Side-chain swaps in a nanobody against ribosomal protein L7Ae

The target is ribosomal protein L7Ae from Lutispora thermophila.

Target sequence: MLGMAYKAGQVVTGEDTTRNAIRKNRVKLLIIAEDASDNTKKRFINSSVYYNVPYVICLTKIEMSRSLGQKIRSVAGIIDEGIAKYLMNLVENCV

Starting nanobody, numbered sequentially along the chain: QVQLVESGGGSVQAGGSLRLSCAASGSIFSRYIMGWYRQAPGKQRELVAAIIDPDTTNYADFVKGRFTISRDNAKNTVYLQMNSLKPEDTAVYYCKAIDLYRGPIGGRYNYWGQGTQVTVSS

A model of the two together, with the target as the first chain:
């Protein structure tokens, strides 16, 4: 679950924080909410393609907020390489 | 599954222009992010340009306004207009399709063309 990884500092969230983490090559997997605005999706997709960061459009903003124990979030960046690889194997069921 | 075929490569003198085309067949073309990548001898494959829609594009820094990516969803084709070519642009150019929702996860949801050679002589 994203919540445990968030508390361990292995997940960043929030648009500005996540964008900065992507630029610093800290993000190993980006999760973009299914119901994020088109502008948010395009911005993060472009950054992910530019910096060669894997991403998936998965989870609603509500589902993401529940997983993080936080307010509504449009994106989550997975910092830990091991957690990211594990989640990549599981996200085949998204969409 | 998607199949991609590049065309339009060739030899040109520095300062010249070429237009690359990439025809896609198979799955719904509009669901894919389309991109152009290149690989020079002895170098890693690198992004040149990518397009989601006409308003959402990105370009590598080395492009500096010389190249333009575009797509025609009715023809299932993506283009790279290459102007002011330099010898440093010599490479094999590859077309790539990336599933919009799953991104380039482990290569599973993206597809590459076979490549087209671009050679720029001084």

All structures and effects described here come from computation, and none has been measured experimentally.

The first variant carries L100V in the nanobody's CDR3, and its predicted effect is negative. The backbone of L100 forms a hydrogen bond with target Y55. With the shorter, β-branched valine, the complex cannot be modelled reliably, so the contacts offer no explanation.

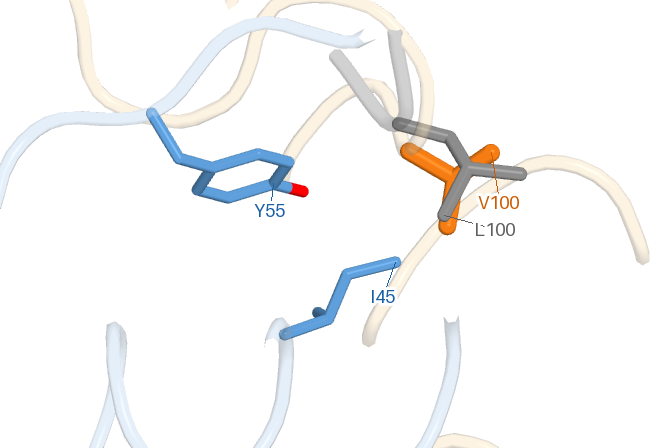
L100V beside target I45 and Y55, with the old side chain in gray, the new one in orange and target residues in blue. In every panel, a dashed line is a polar contact in that particular model; the text counts only contacts that most of the models share.

Y101R, at the next position, has a positive predicted effect. The tyrosine lies against target I57 and V95 and pairs backbone to backbone with I57. Arginine keeps that pairing and reaches target E34 to form a salt bridge, which probably outweighs the lost aromatic packing. This variant becomes the parent sequence.

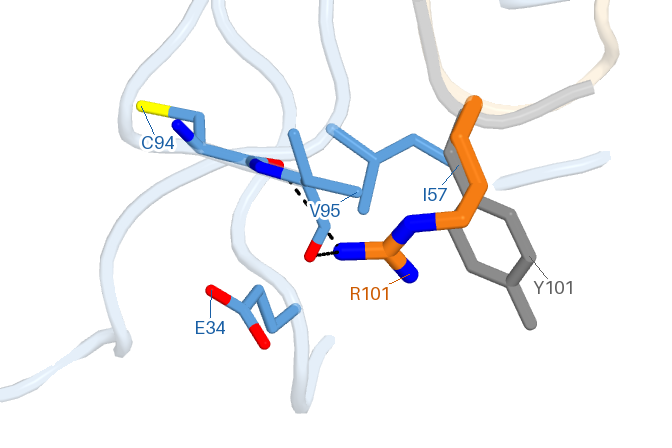
Y101R with target E34, I57, C94 and V95.

For D53W/G103Y, the predicted effect is strongly negative. In the parent sequence, D53 of CDR2 forms a salt bridge with target K42, and G103 of CDR3 grazes target Y55. The variant has no dependable modelled position on the target. Either the lost charge or the added bulk could be responsible.

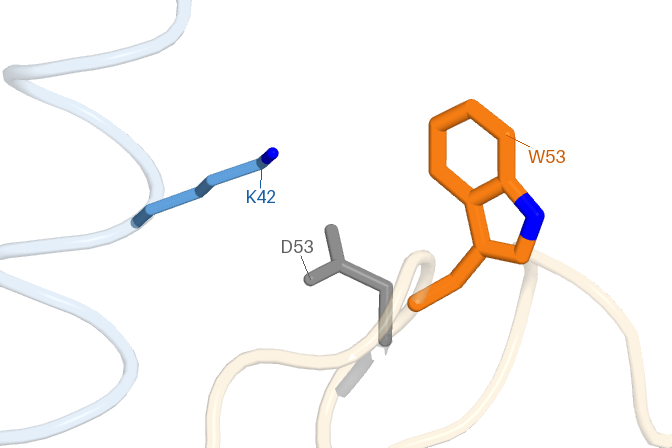
D53W near target K42, with the variant superimposed on the earlier design's pose.

R101Q/G103Y also has a large negative predicted effect, and again the placement is uncertain. Neutral glutamine cannot reproduce the salt bridge from R101 to target E34. The shared G103Y swap casts suspicion on a large ring next to target Y55, but neither variant isolates it.

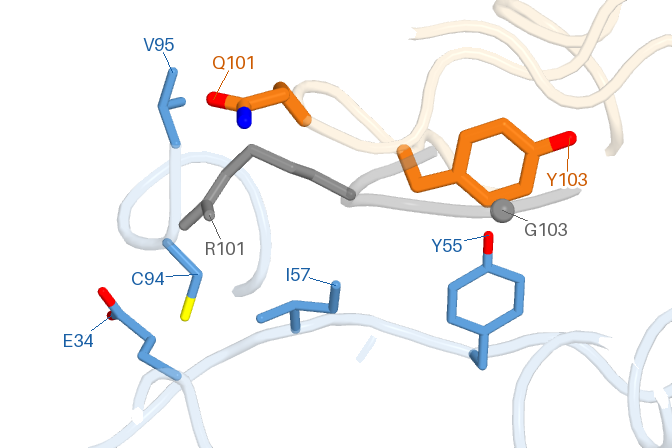
R101Q/G103Y superimposed on the earlier design's pose, with target E34, Y55, I57, C94 and V95.

With D53Q alone, the predicted effect is negative. The salt bridge to target K42 disappears, and glutamine finds no lasting partner, although nanobody I52 gains contact with target N46. A polar side chain without the negative charge appears to be a poor substitute opposite this lysine.

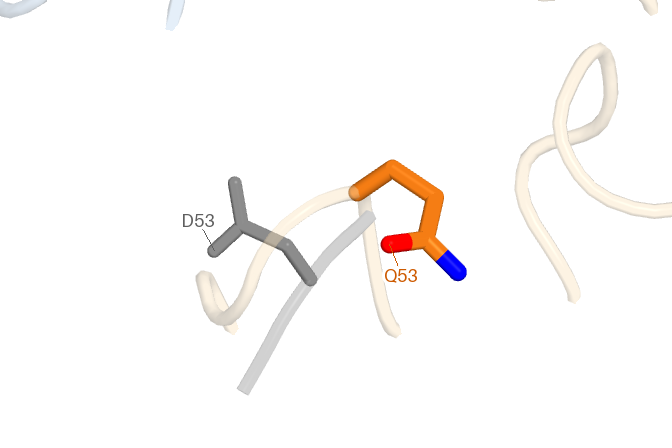
D53Q, with the old binder superimposed on the new pose and no target residue near enough to draw.

The pair T56W/P104L produces a large positive predicted effect. In CDR2, T56 rests against target K42, whereas tryptophan spreads across the helix residues N39, K42, R43 and N46. A broad ring suits the long aliphatic stems of lysine and arginine. In CDR3, leucine trades the proline's contacts with target P54 and Y55 for V49, N52 and V53.

Elsewhere, nanobody I52 picks up target K42 and R101 packs against target I57, while framework L47 loses target Y50. Both swaps plausibly bury more surface, but their contributions cannot be separated. Both enter the parent sequence.

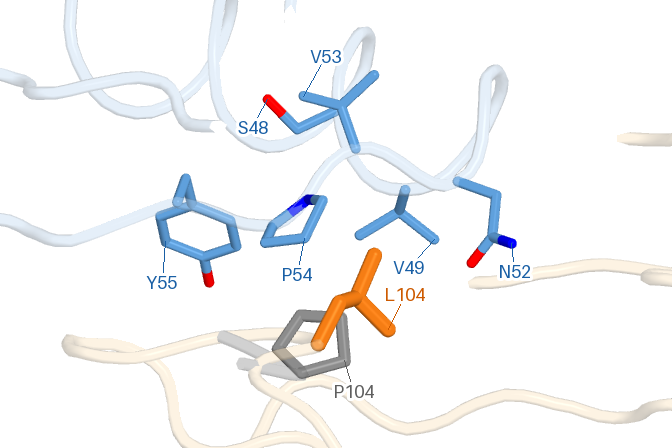
P104L with target S48, V49, N52, V53, P54 and Y55.

R108P, in CDR3, is neutral in the prediction. Arginine lies along target E92 and forms a salt bridge with it, while proline makes no persistent contact. Nanobody I105 also loses target M88. In exchange, R102 settles against target V91 and R101 adds a hydrogen bond to the backbone of target I57, which may offset the losses. The parent sequence keeps R108.

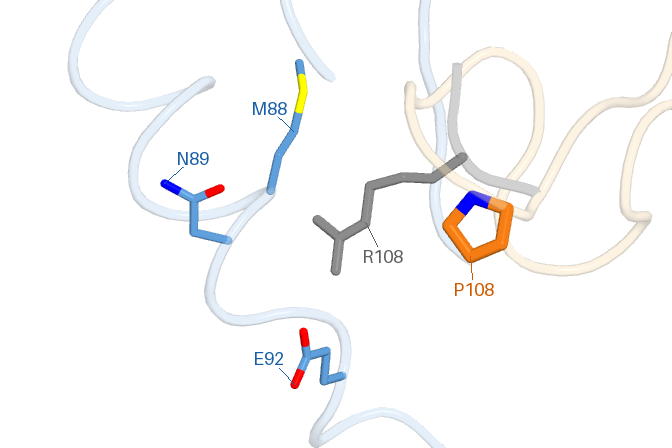
R108P with target M88, N89 and E92.

The predicted effect of R102M is negligible as well. The arginine only brushes target Y55, V56, V91 and E92. Methionine packs against V91 and V95, a reasonable match for its nonpolar chain, and the extra hydrogen bond from nanobody R101 appears again. These contacts bring no net advantage, and the swap is not kept.

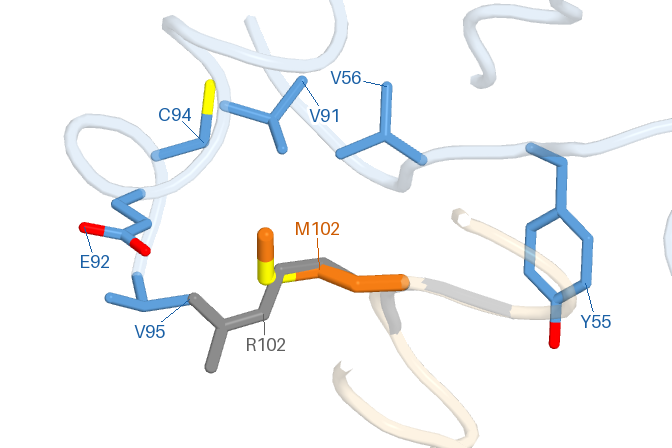
R102M with target Y55, V56, V91, E92, C94 and V95.

Under R101V, the predicted effect is sharply negative. Valine preserves the backbone pairing with target I57 but loses both the packing against it and the salt bridge to target E34. Nanobody D99 also loses its backbone hydrogen bond to target Y55, though R102 gains target V91. Together with Y101R, this suggests that position 101 benefits from both length and positive charge.

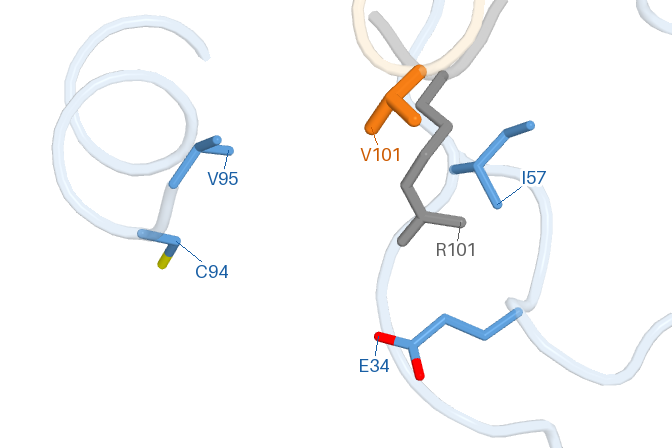
R101V with target E34, I57, C94 and V95.

W56I gives a negative predicted effect. Isoleucine still touches target K42 and N46 but no longer covers N39 and R43. Neighbouring nanobody residues adjust: I52 shifts from target K42 to N46, and T57 loses its backbone hydrogen bond to N46. Hydrophobicity alone seems insufficient here, and the breadth of the tryptophan ring probably matters.

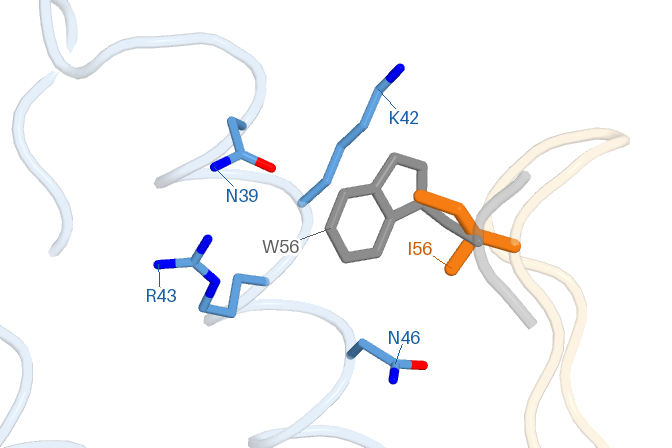
W56I with target N39, K42, R43 and N46.

Combining swaps in CDR2 and CDR3, N58T/I98W has a strongly negative predicted effect. Threonine retains a hydrogen bond to target N46 and contact with Y50, but lacks the asparagine's additional bond to the N46 backbone. Tryptophan at 98 meets target V49, just as isoleucine does. Nanobody I33, I52 and W56 lose contact with target I45, K42 and N39, respectively. The fit along the helix apparently loosens, though either swap could be the cause.

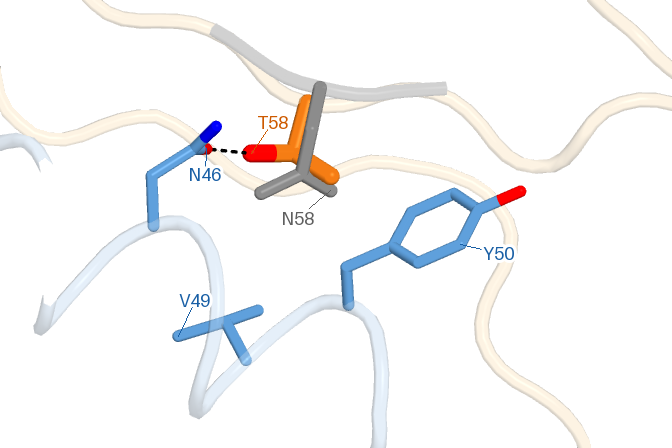
N58T with target N46, V49 and Y50.

For R108S, the prediction shows a large negative effect. Serine gives up the packing and salt bridge with target E92. Proline loses these too without a penalty, so that loss alone is an inadequate explanation. The difference may lie in CDR2, where I52, W56 and T57 now lose contacts with target K42, N39 and N46. Perhaps the more flexible serine changes how the whole nanobody sits.

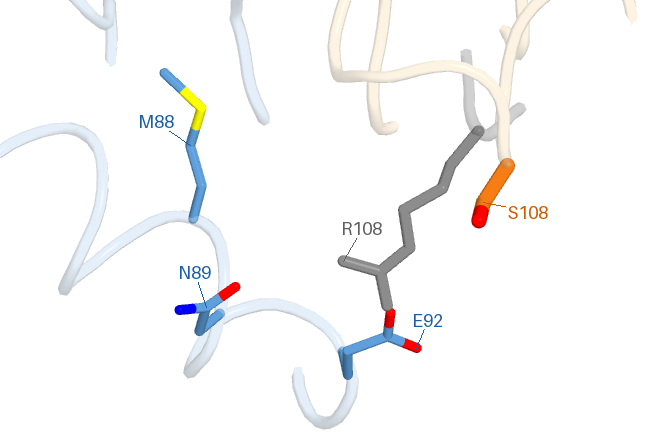
R108S with target M88, N89 and E92.

The CDR1 swap I33V has a positive predicted effect. Isoleucine packs against target I45, while valine only skims I45, V49 and Y55. The gains occur around it: nanobody L47 regains target Y50, N58 packs against target N46, and I98 meets target Y55. Removing a methyl group may let the surrounding surfaces settle closer together. V33 joins the parent sequence.

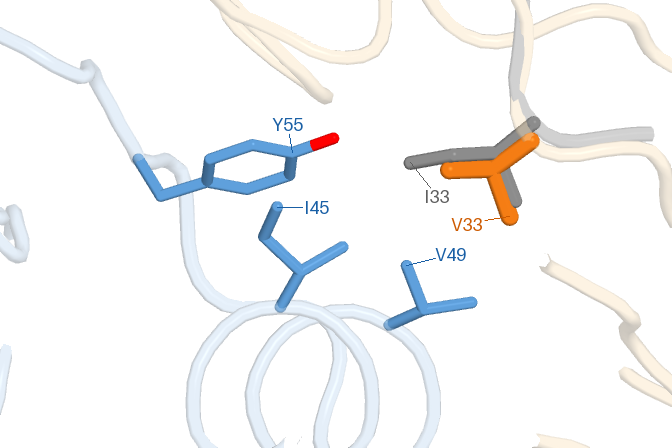
I33V with target I45, V49 and Y55.

On this parent sequence, L100V has essentially no predicted effect. Leucine packs against target I45 and keeps its backbone hydrogen bond to Y55, whereas valine makes only glancing contact with I45, Y55 and I57. The same swap is unfavorable in the starting nanobody, so the improved interface may tolerate it better. L100 stays.

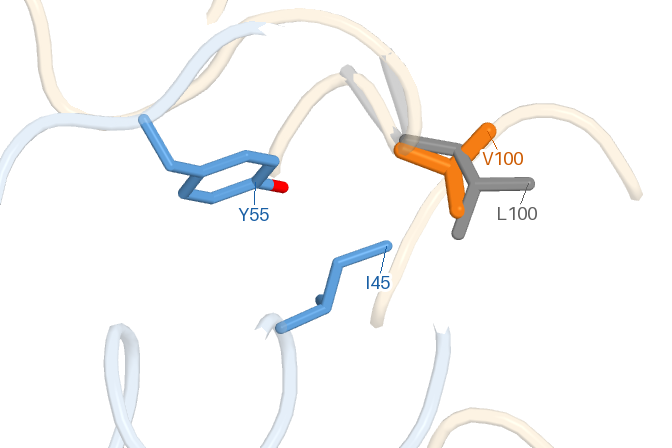
L100V with target I45 and Y55.

The predicted effect of L100V/G103R is heavily negative. V100 and R103 both keep backbone hydrogen bonds to target Y55, and the arginine adds packing on Y55 and N52 and a hydrogen bond to N52. However, nanobody I98 loses target V49, L104 loses target N52, and R101 loses its salt bridge to target E34. Since L100V alone is neutral on this parent, the penalty points to G103R, at least alongside valine. A large side chain here probably displaces the rest of CDR3.

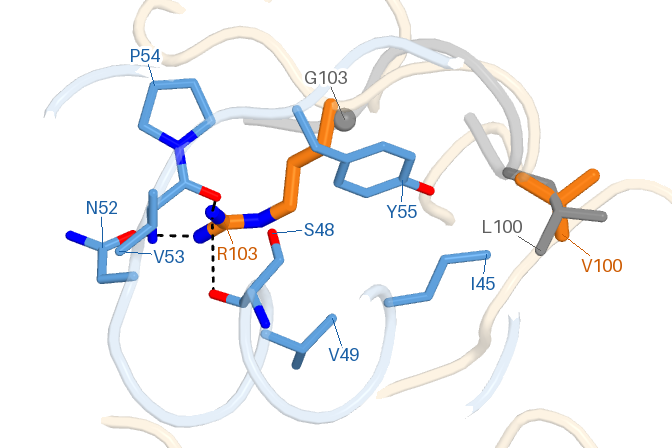
L100V/G103R with target I45, S48, V49, N52, V53, P54 and Y55.

I28D, in CDR1, leaves the prediction about where it was. Neither side chain engages the target consistently, so the new charge has no partner. Nanobody I98 loses contact with target Y55 without evident cost, and the swap is not carried forward.

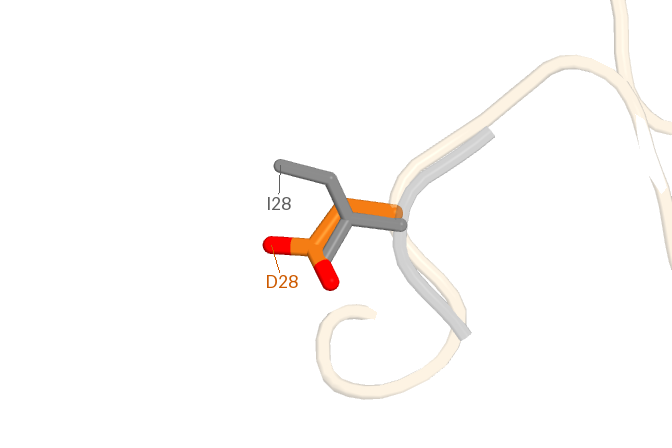
I28D, with no target residue near enough to draw.

The best design overall carries I33V/T56W/Y101R/P104L. Its predicted effect relative to the starting nanobody is strongly positive, and its interface is modelled with confidence.

Final sequence: QVQLVESGGGSVQAGGSLRLSCAASGSIFSRYVMGWYRQAPGKQRELVAAIIDPDWTNYADFVKGRFTISRDNAKNTVYLQMNSLKPEDTAVYYCKAIDLRRGLIGGRYNYWGQGTQVTVSS

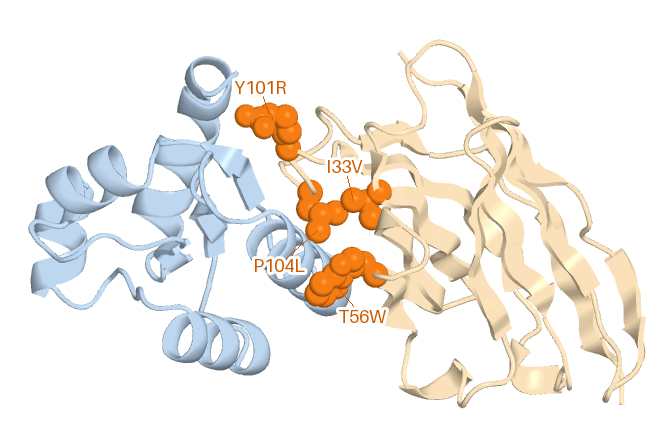
The final complex, with the target in pale blue, the nanobody in pale orange and the changed side chains as orange spheres.

Along the target helix from N39 to Y50, the predictions favor a broad aromatic ring at nanobody position 56 and an aspartate at 53 opposite target K42. They also favor the smaller valine over isoleucine at 33. The favored design keeps N58 hydrogen-bonded to target N46 and D61 to target Y50.

At the target strand from Y55 to I57, the predictions favor backbone hydrogen bonds from CDR3, with arginine at 101 reaching target E34 and glycine retained at 103. Nonpolar L100, L104 and I105 of the nanobody cover target I45, V49, V53, M88 and V91, although L104 is only tested together with W56. Nanobody R108 pairs with target E92, and proline can replace it while serine fares badly.

The changes to avoid, by these predictions, are removing the charge at 53 or 101, shrinking the ring at 56, adding bulk at 103, and combining T58 with W98. A swap that adds contacts of its own can still be unfavorable when its neighbours lose theirs.